The target is an SMI1/KNR4 family protein from Actinomycetes. Its binding site combines a hydrophobic, aromatic patch with a glycine-rich turn and a charged loop.

Target sequence: MARDDIAEFARITGVVPGTAGPALPWGDTRAAYGLDLPADYRAFVDAYGPGTVGSRLTPLIPLPPYGVGTGVAALGPVLDVAAEIGALLRGLREKYPEAFPYFFHPEAGGLLAWGGGVGGEQCFWLTEDVDPDAWPVVVWDRADWRRYDMGMVALLNRALGRQDAFLDELVGPRHGEPLWNPER

The starting minibinder, 70 residues long: MTVEEELIKLMEKNPDAKESAELILRMRDEGLLDMENIKKAIRKFKKKYLGRIEILDVLSESFYQLFVEQ

Backbone model:
């Protein structure tokens, strides 16, 4: 559940949720952009805002400096970045289909980008289900693709908990630095 | 544009990419372009060029292009 994952993120990082400001009007996203986003992502954005997970992973957050505009319009720039990532990778798949075994949003059931690492990693939801809370996470580290049957926040907790060597590089080494680093 | 031309352009803008660009061409010339060797090299590049996405893009695309062309 999204609440359980947020509570675990707070426990792991030591950062109390609710520091990000007013909740976005998420009820308007389907009308404005033709899609709903997962509940755990929405709760994370509302609770934590923009920042870096560990030393390396930056989620796409529809708040300054990444989102601009009021209300649901703040999602526009974030979705534009996700579409640009998708278009680039779709072009690579057309040339190199063995290395890129996915479709990319807005293609049906395509990967929708939600974050990137300083090592060139890209994180996605696999948007095959009509229910966004059922979307698995897919991570590309430029060499391998890994699918995780869990939501974004559960994946962040798994990475920060050092339970997966593939994800250790995504969030960076642990040398006593803060595990959540607010942009502001 | 050929892979060699793209790698030369990369090295002109980024002299610190020369060793990696030459590794890619050497791997091609030595018949070492299998996916496991490519993945190992990409992981080394990710450490060497952390935060330099434009370099990582060119190096990784060069591997994929040469892999498909053989």
């Amino acid at each position: 559940m999204a609440r359980d994952d947020i509570a675990e993120f707070a426990r792991i990082t030591g950062v109390v949720p609710g520091t990000a400001g007013p909740a976005l009007p998420w009820g308007d996203t389907r009308a404005a952009y033709g899609l709903d986003l997962p509940a755990d992502y929405r709760a994370f954005v509302d609770a934590y805002g923009p920042g870096t997970v560990g030393s390396r992973l930056t989620p796409l957050i529809p708040l300054p400096p990444y989102g601009v505009g009021t209300g649901v319009a703040a999602l526009g720039p974030v979705l534009d970045v996700a579409a640009e990532i998708g278009a680039l990778l779709r072009g690579l798949r057309e040339k190199y289909p063995e290395a890129f075994p996915y479709f990319f949003h807005p293609e049906a059931g395509g990967l929708l980008a939600w974050g990137g690492g300083v090592g060139g990693e890209q994180c996605f939801w696999l948007t095959e289900d009509v229910d966004p809370d059922a979307w698995p996470v897919v991570v590309w580290d430029r060499a391998d693709w890994r699918r995780y049957d869990m939501g974004m926040v559960a994946l962040l907790n798994r990475a920060l908990g050092r339970q997966d060597a593939f994800l250790d590089e995504l969030v960076g080494p642990r040398h006593g630095e803060p595990l959540w680093n607010p942009e502001r | 544009m050929t892979v060699e031309e793209e790698l030369i352009k990369l090295m002109e803008k980024n002299p610190d990419a020369k060793e990696s660009a030459e590794l890619i061409l050497r791997m091609r010339d030595e018949g070492l372009l299998d996916m496991e060797n490519i993945k190992k090299a990409i992981r080394k590049f990710k450490k060497k060029y952390l935060g330099r996405i434009e370099i990582l893009d060119v190096l990784s695309e060069s591997f994929y292009q040469l892999f498909v062309e053989q």

Every structure and outcome here is a computed prediction, untested by experiment.

Binder helix 3 faces the target's E121, D141 and D144, and the following loop meets target V118. Binder helix 4 runs past target R142 to L92, Y96, A99 and F100. Each mutant is made from, and compared with, the best design so far, called the incumbent. Substitutions are always in the binder.

Q: In helix 4, E61 lies against target L92 and V68 against target Y96. What does E61->L/V68->M do?

A: The modelled interface improves, and both substitutions are kept. L61 reaches target L88 as well as L92, while M68 stays on Y96. Binder L56 and S60 also gain contact with target G119 and R142, respectively. Broader hydrophobic packing may explain the gain, though neither substitution can be credited alone.

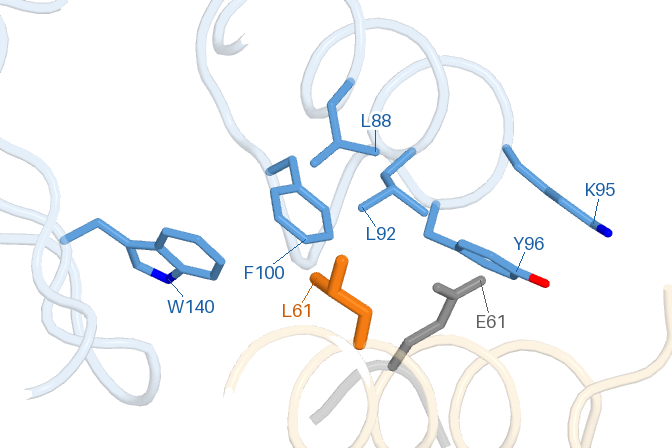
E61->L near target L88, L92 and Y96, with the old side chain gray, the new one orange and target residues blue. Throughout, dashed lines are the polar contacts of just the one model drawn; the text goes by what most predictions agree on, which may be fewer bonds.

Q: I42 in helix 3 rests on target R142, and I53 in helix 4 on target V118. How does I42->A/I53->L fare?

A: It ranks far worse, with no reliable binding pose. Altered packing at either position could be responsible.

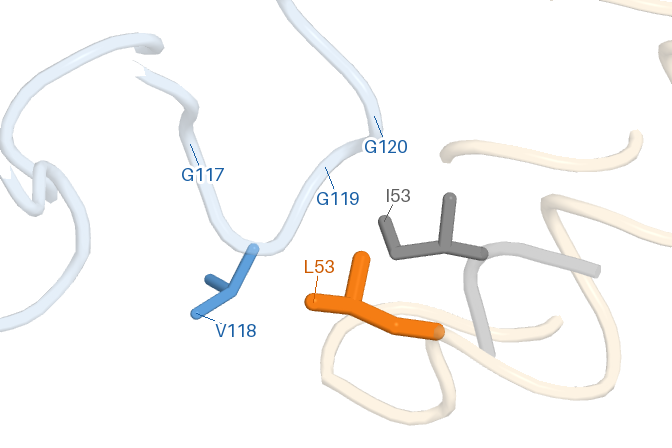
I53->L beside target G117, V118, G119 and G120.

Q: L61 contacts target L88 and L92. What happens on restoring glutamate with L61->E?

A: This mutant is a poorer predicted binder. E61 forms a salt bridge with target K95 and touches Y96, but binder K46, I53 and L56 lose contacts at target V118 and G119. The new charge pair apparently fails to offset those losses and the leucine's packing.

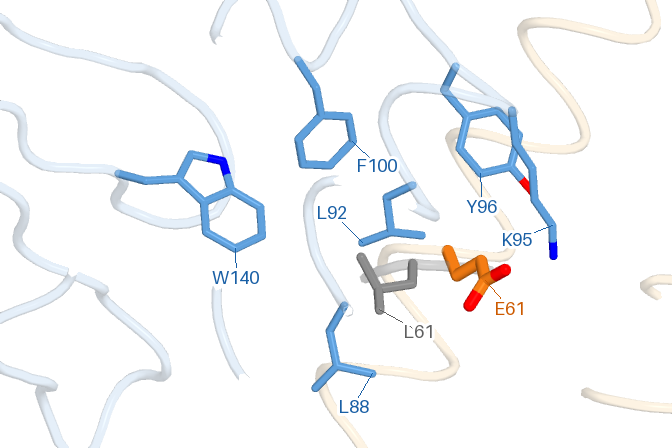
L61->E among target L88, L92, K95 and Y96.

Q: With I42 still on target R142 and L61 on target L88 and L92, what about I42->A/L61->E?

A: The pair ranks better and becomes the incumbent. A42 just grazes target A143, while E61 pairs with target K95 and hydrogen-bonds to Y96. Binder Y64 gains packing against target R142. Since L61->E alone ranks worse, the smaller residue at 42 may let the helices settle in a way that suits glutamate. A substitution's value can depend on the rest of the sequence.

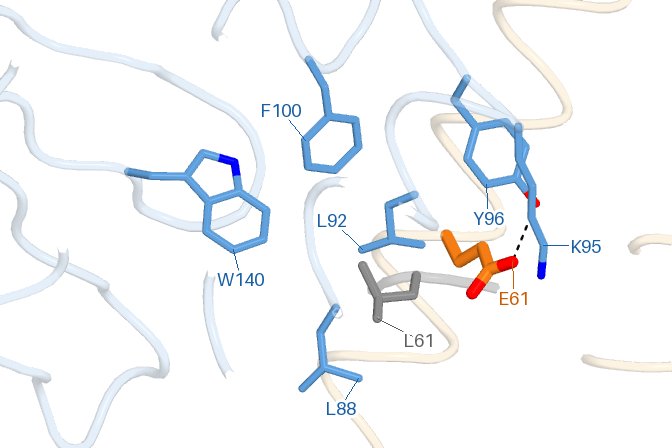
L61->E with target L92, K95, Y96 and F100.

Q: L56 in helix 4 lightly brushes target G119 and R142. What follows from L56->Q?

A: It is predicted to be strongly deleterious, and no dependable pose emerges. Such light contact hardly explains this, but leucine may support the binder's own packing in a way that polar glutamine cannot.

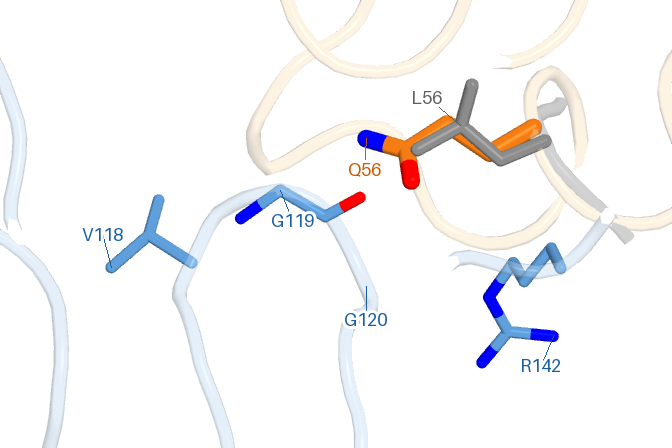
L56->Q overlaid on the earlier design's pose, near target G119 and R142.

Q: Loop residue G51 makes a backbone-to-backbone hydrogen bond with target V118, and I53 skims target G120 and R142. How does G51->I/I53->Y compare?

A: It is a far poorer predicted binder and cannot be placed with confidence. Isoleucine may resist a loop shape open to glycine, or tyrosine may crowd the target's turn.

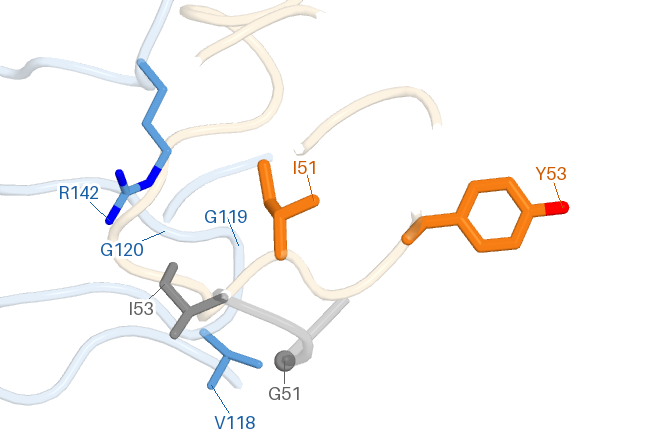
G51->I/I53->Y overlaid on the earlier design's pose, by target V118, G120 and R142.

Q: A42 grazes target A143, while E61 engages target K95 and Y96. What is the effect of A42->S/E61->P?

A: The mutant ranks far worse, its pose uncertain. Proline is a plausible cause, since it removes the carboxylate and interrupts helical hydrogen bonding, but serine may contribute too.

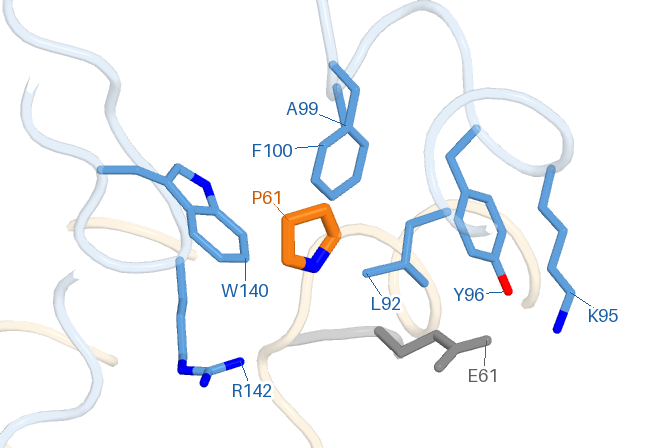
E61->P overlaid on the earlier design's pose, near target L92, K95 and Y96.

Q: In helix 4, D57 forms a salt bridge with target R142. Binder Y64 nestles against target Y96, A99, F100 and R142, and hydrogen-bonds to the R142 backbone. What does D57->I/Y64->F do?

A: It is predicted to weaken binding greatly, leaving no credible pose. Isoleucine lacks the charge and phenylalanine the hydroxyl, so both polar links to target R142 are presumably lost. Their separate importance is unresolved here.

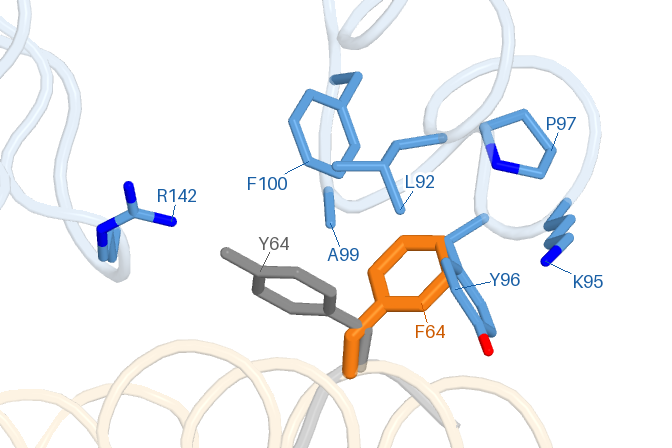
Y64->F overlaid on the earlier design's pose, among target Y96, A99, F100 and R142.

Q: F67, near the end of helix 4, has no consistent target contact. Where does F67->R rank?

A: It ranks better, and R67 joins the incumbent. The arginine forms a salt bridge with target E98. Its long, positive side chain probably extends the interface to an acid that phenylalanine cannot pair with.

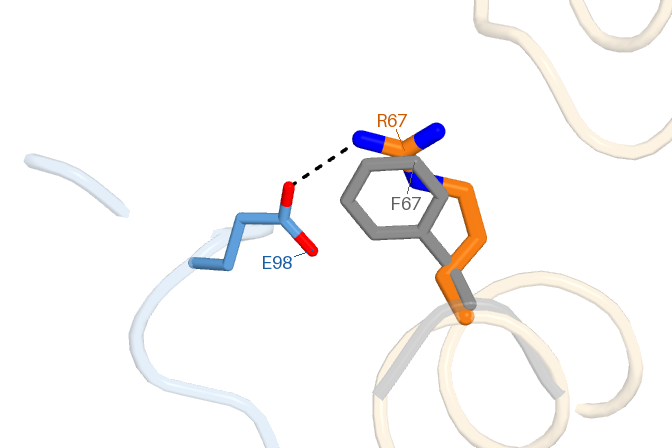
F67->R and target E98.

Q: K39 in helix 3 makes a salt bridge with target D144, and Q65 in helix 4 leans on target Y96. What comes of K39->N/Q65->I?

A: The result is a much poorer predicted binder without a trustworthy pose. Neutral asparagine cannot keep the salt bridge, and branched isoleucine may fit Y96 poorly. Either or both could matter.

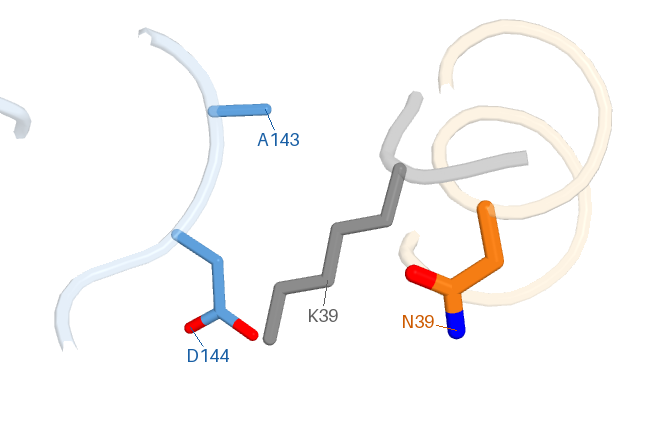
K39->N overlaid on the earlier design's pose, beside target A143 and D144.

Q: I53 makes only glancing contact with target V118, G120 and R142. What happens with I53->W?

A: The modelled interface deteriorates sharply. W53 packs against target V118 and G120 and hydrogen-bonds to the V118 backbone, but binder Y64 loses its packing on target R142. The bulky ring may gain local contacts by disturbing the fit elsewhere.

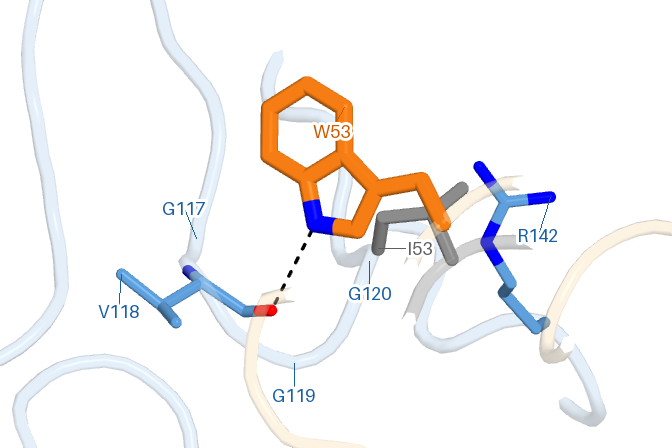
I53->W next to target V118, G120 and R142.

Q: K39 pairs with target D144, and I53 skirts target V118, G120 and R142. How does K39->H/I53->R fare?

A: This pair is predicted to be deleterious. H39 touches target A143 and D144 without a salt bridge, and R53 sits close to the likewise positive target R142. Lost attraction and added repulsion are both plausible costs.

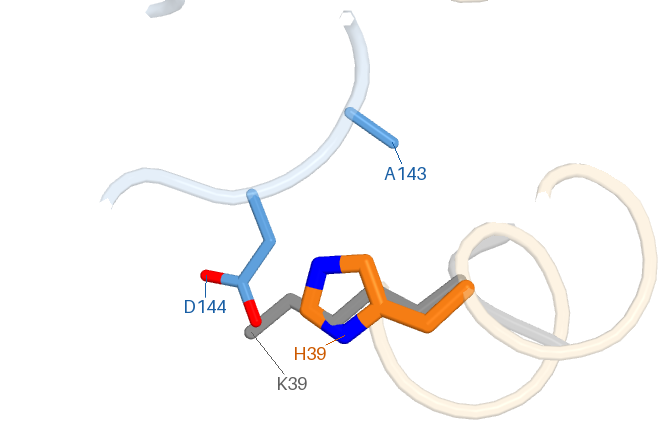
K39->H beside target A143 and D144.

Q: A42 has a faint contact with target A143, as does S60 in helix 4 with target R142. What about A42->M/S60->P?

A: It ranks far worse, and its placement is unresolved. Proline may distort helix 4, while methionine puts bulk back where the incumbent has little.

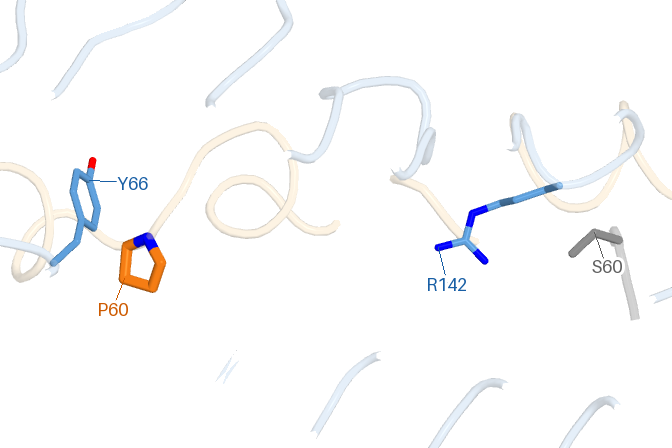
S60->P overlaid on the earlier design's pose, with target Y66 and R142.

Q: D57 pairs with target R142, and E61 both touches and hydrogen-bonds to target Y96. What does exchanging these acids for amides, D57->Q/E61->N, do?

A: Binding is predicted to weaken greatly. Q57 only brushes target Q122 and R142, while N61 meets target L92 and hydrogen-bonds to R142. Binder K46 loses its salt bridge to target D141, and Y64 its packing on target R142. Although contacts appear elsewhere, the amides seem unable to preserve the arrangement around R142.

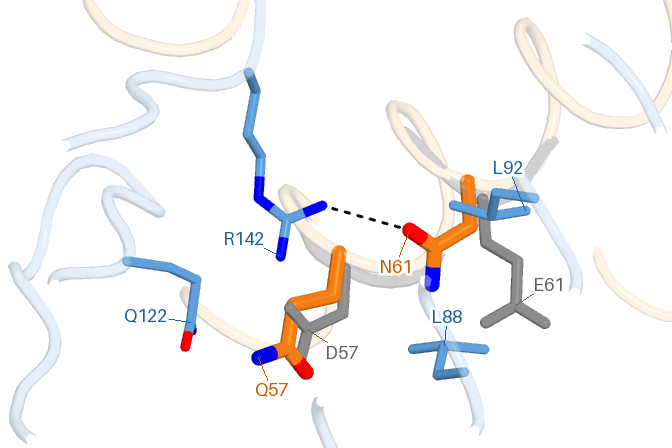
D57->Q/E61->N near target L92, Q122 and R142, with the old binder overlaid on the new pose.

Q: Q65 rests against target Y96. How does Q65->E compare?

A: The mutant is a far poorer predicted binder. E65 forms a salt bridge with target K95, but binder E61 lets go of target Y96, and Y64 no longer packs against target R142. The new attraction may draw helix 4 away from more useful contacts.

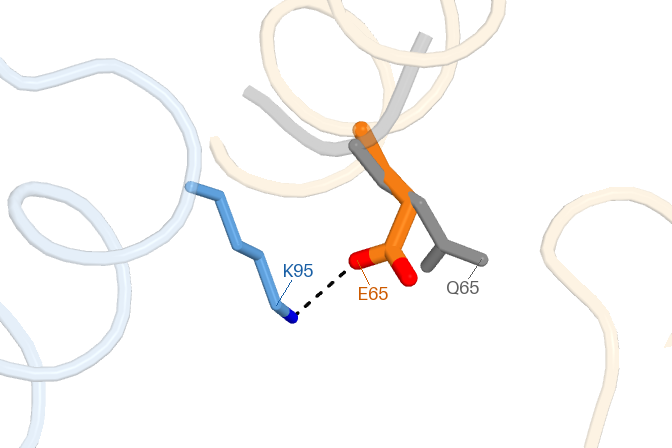
Q65->E by target K95, with the old binder overlaid on the new pose.

Q: S60 only just reaches target R142. What does an extra methyl group, S60->T, bring?

A: The modelled interface deteriorates markedly. T60 contacts target W140, while binder K46 loses its salt bridge to target D141 and binder E61 its hold on target Y96. Even this small branch may be enough to shift the helix.

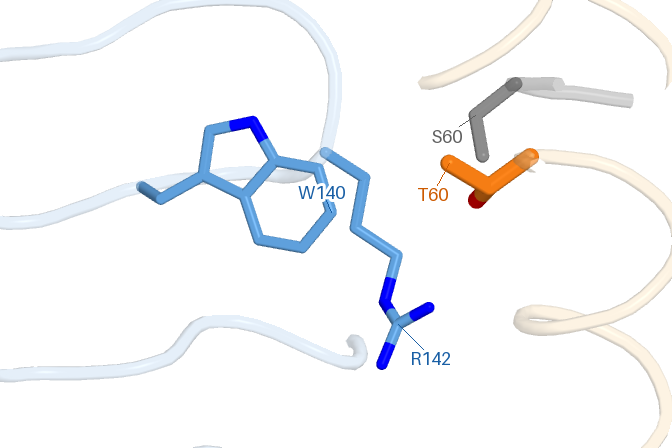
S60->T near target W140 and R142.

Q: I53 lightly touches target V118, G120 and R142. What does I53->R do on its own?

A: It ranks far worse, yielding no reliable pose. Repulsion from target R142 is a reasonable guess, given where arginine sits in K39->H/I53->R. The contacts do not explain why that double mutant suffers less.

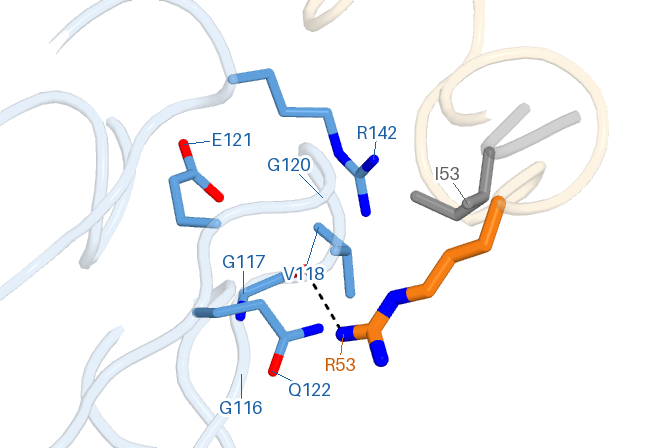
I53->R with target V118, G120, E121 and R142.

Q: Neither F45 in helix 3 nor E54 in helix 4 keeps contact with the target. What is the effect of F45->L/E54->D?

A: It is predicted to be strongly deleterious. Neither new residue engages the target, yet binder Y64 loses its packing on target R142. The cause may be indirect: leucine could alter the binder's internal packing, and aspartate favors helices less than glutamate does.

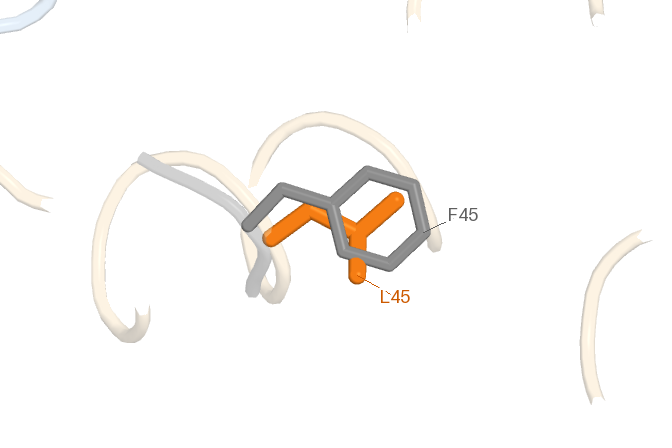
F45->L, with no target residue near enough to be drawn.

The best design overall carries I42->A/F67->R/V68->M, with position 61 back at its original glutamate. It ranks far better than the start, and its interface is predicted with confidence.

Final sequence: MTVEEELIKLMEKNPDAKESAELILRMRDEGLLDMENIKKAARKFKKKYLGRIEILDVLSESFYQLRMEQ

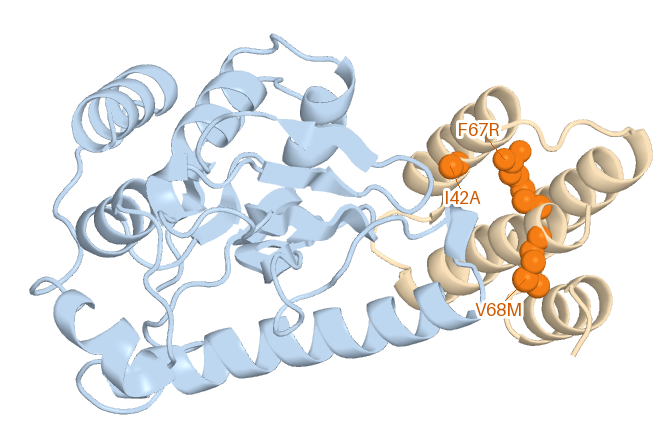
The final complex, with the target pale blue, the binder pale orange and side chains that differ from the start as orange spheres.

The predictions favor a binder that matches the target's charges while covering its aromatic patch. On helix 3, this means positive side chains: K39 for target D144, and K46 for target E121 and D141. In the binder's loop, hydrophobic L50 lies on target R56 and V118, and G51 bonds to the V118 backbone.

On helix 4, the favored arrangement has an acid at 57 for target R142 and arginine at 67 for target E98. Tyrosine at 64 links the target's Y96, A99 and F100 to its R142, while binder E61, Q65 and M68 gather around target Y96. Glutamate at 61 is favored together with a small alanine at 42; with isoleucine at 42, leucine at 61 ranks better.

The predictions disfavor a bulky or positive residue at binder position 53, glutamine at 56, threonine at 60 and glutamate at 65. Paired substitutions also suggest avoiding proline in helix 4, loss of charge at 39 or 57, and replacement of G51, and they show that residues without target contact can matter. An added contact is best judged by what happens to the others, especially those around target Y96 and R142.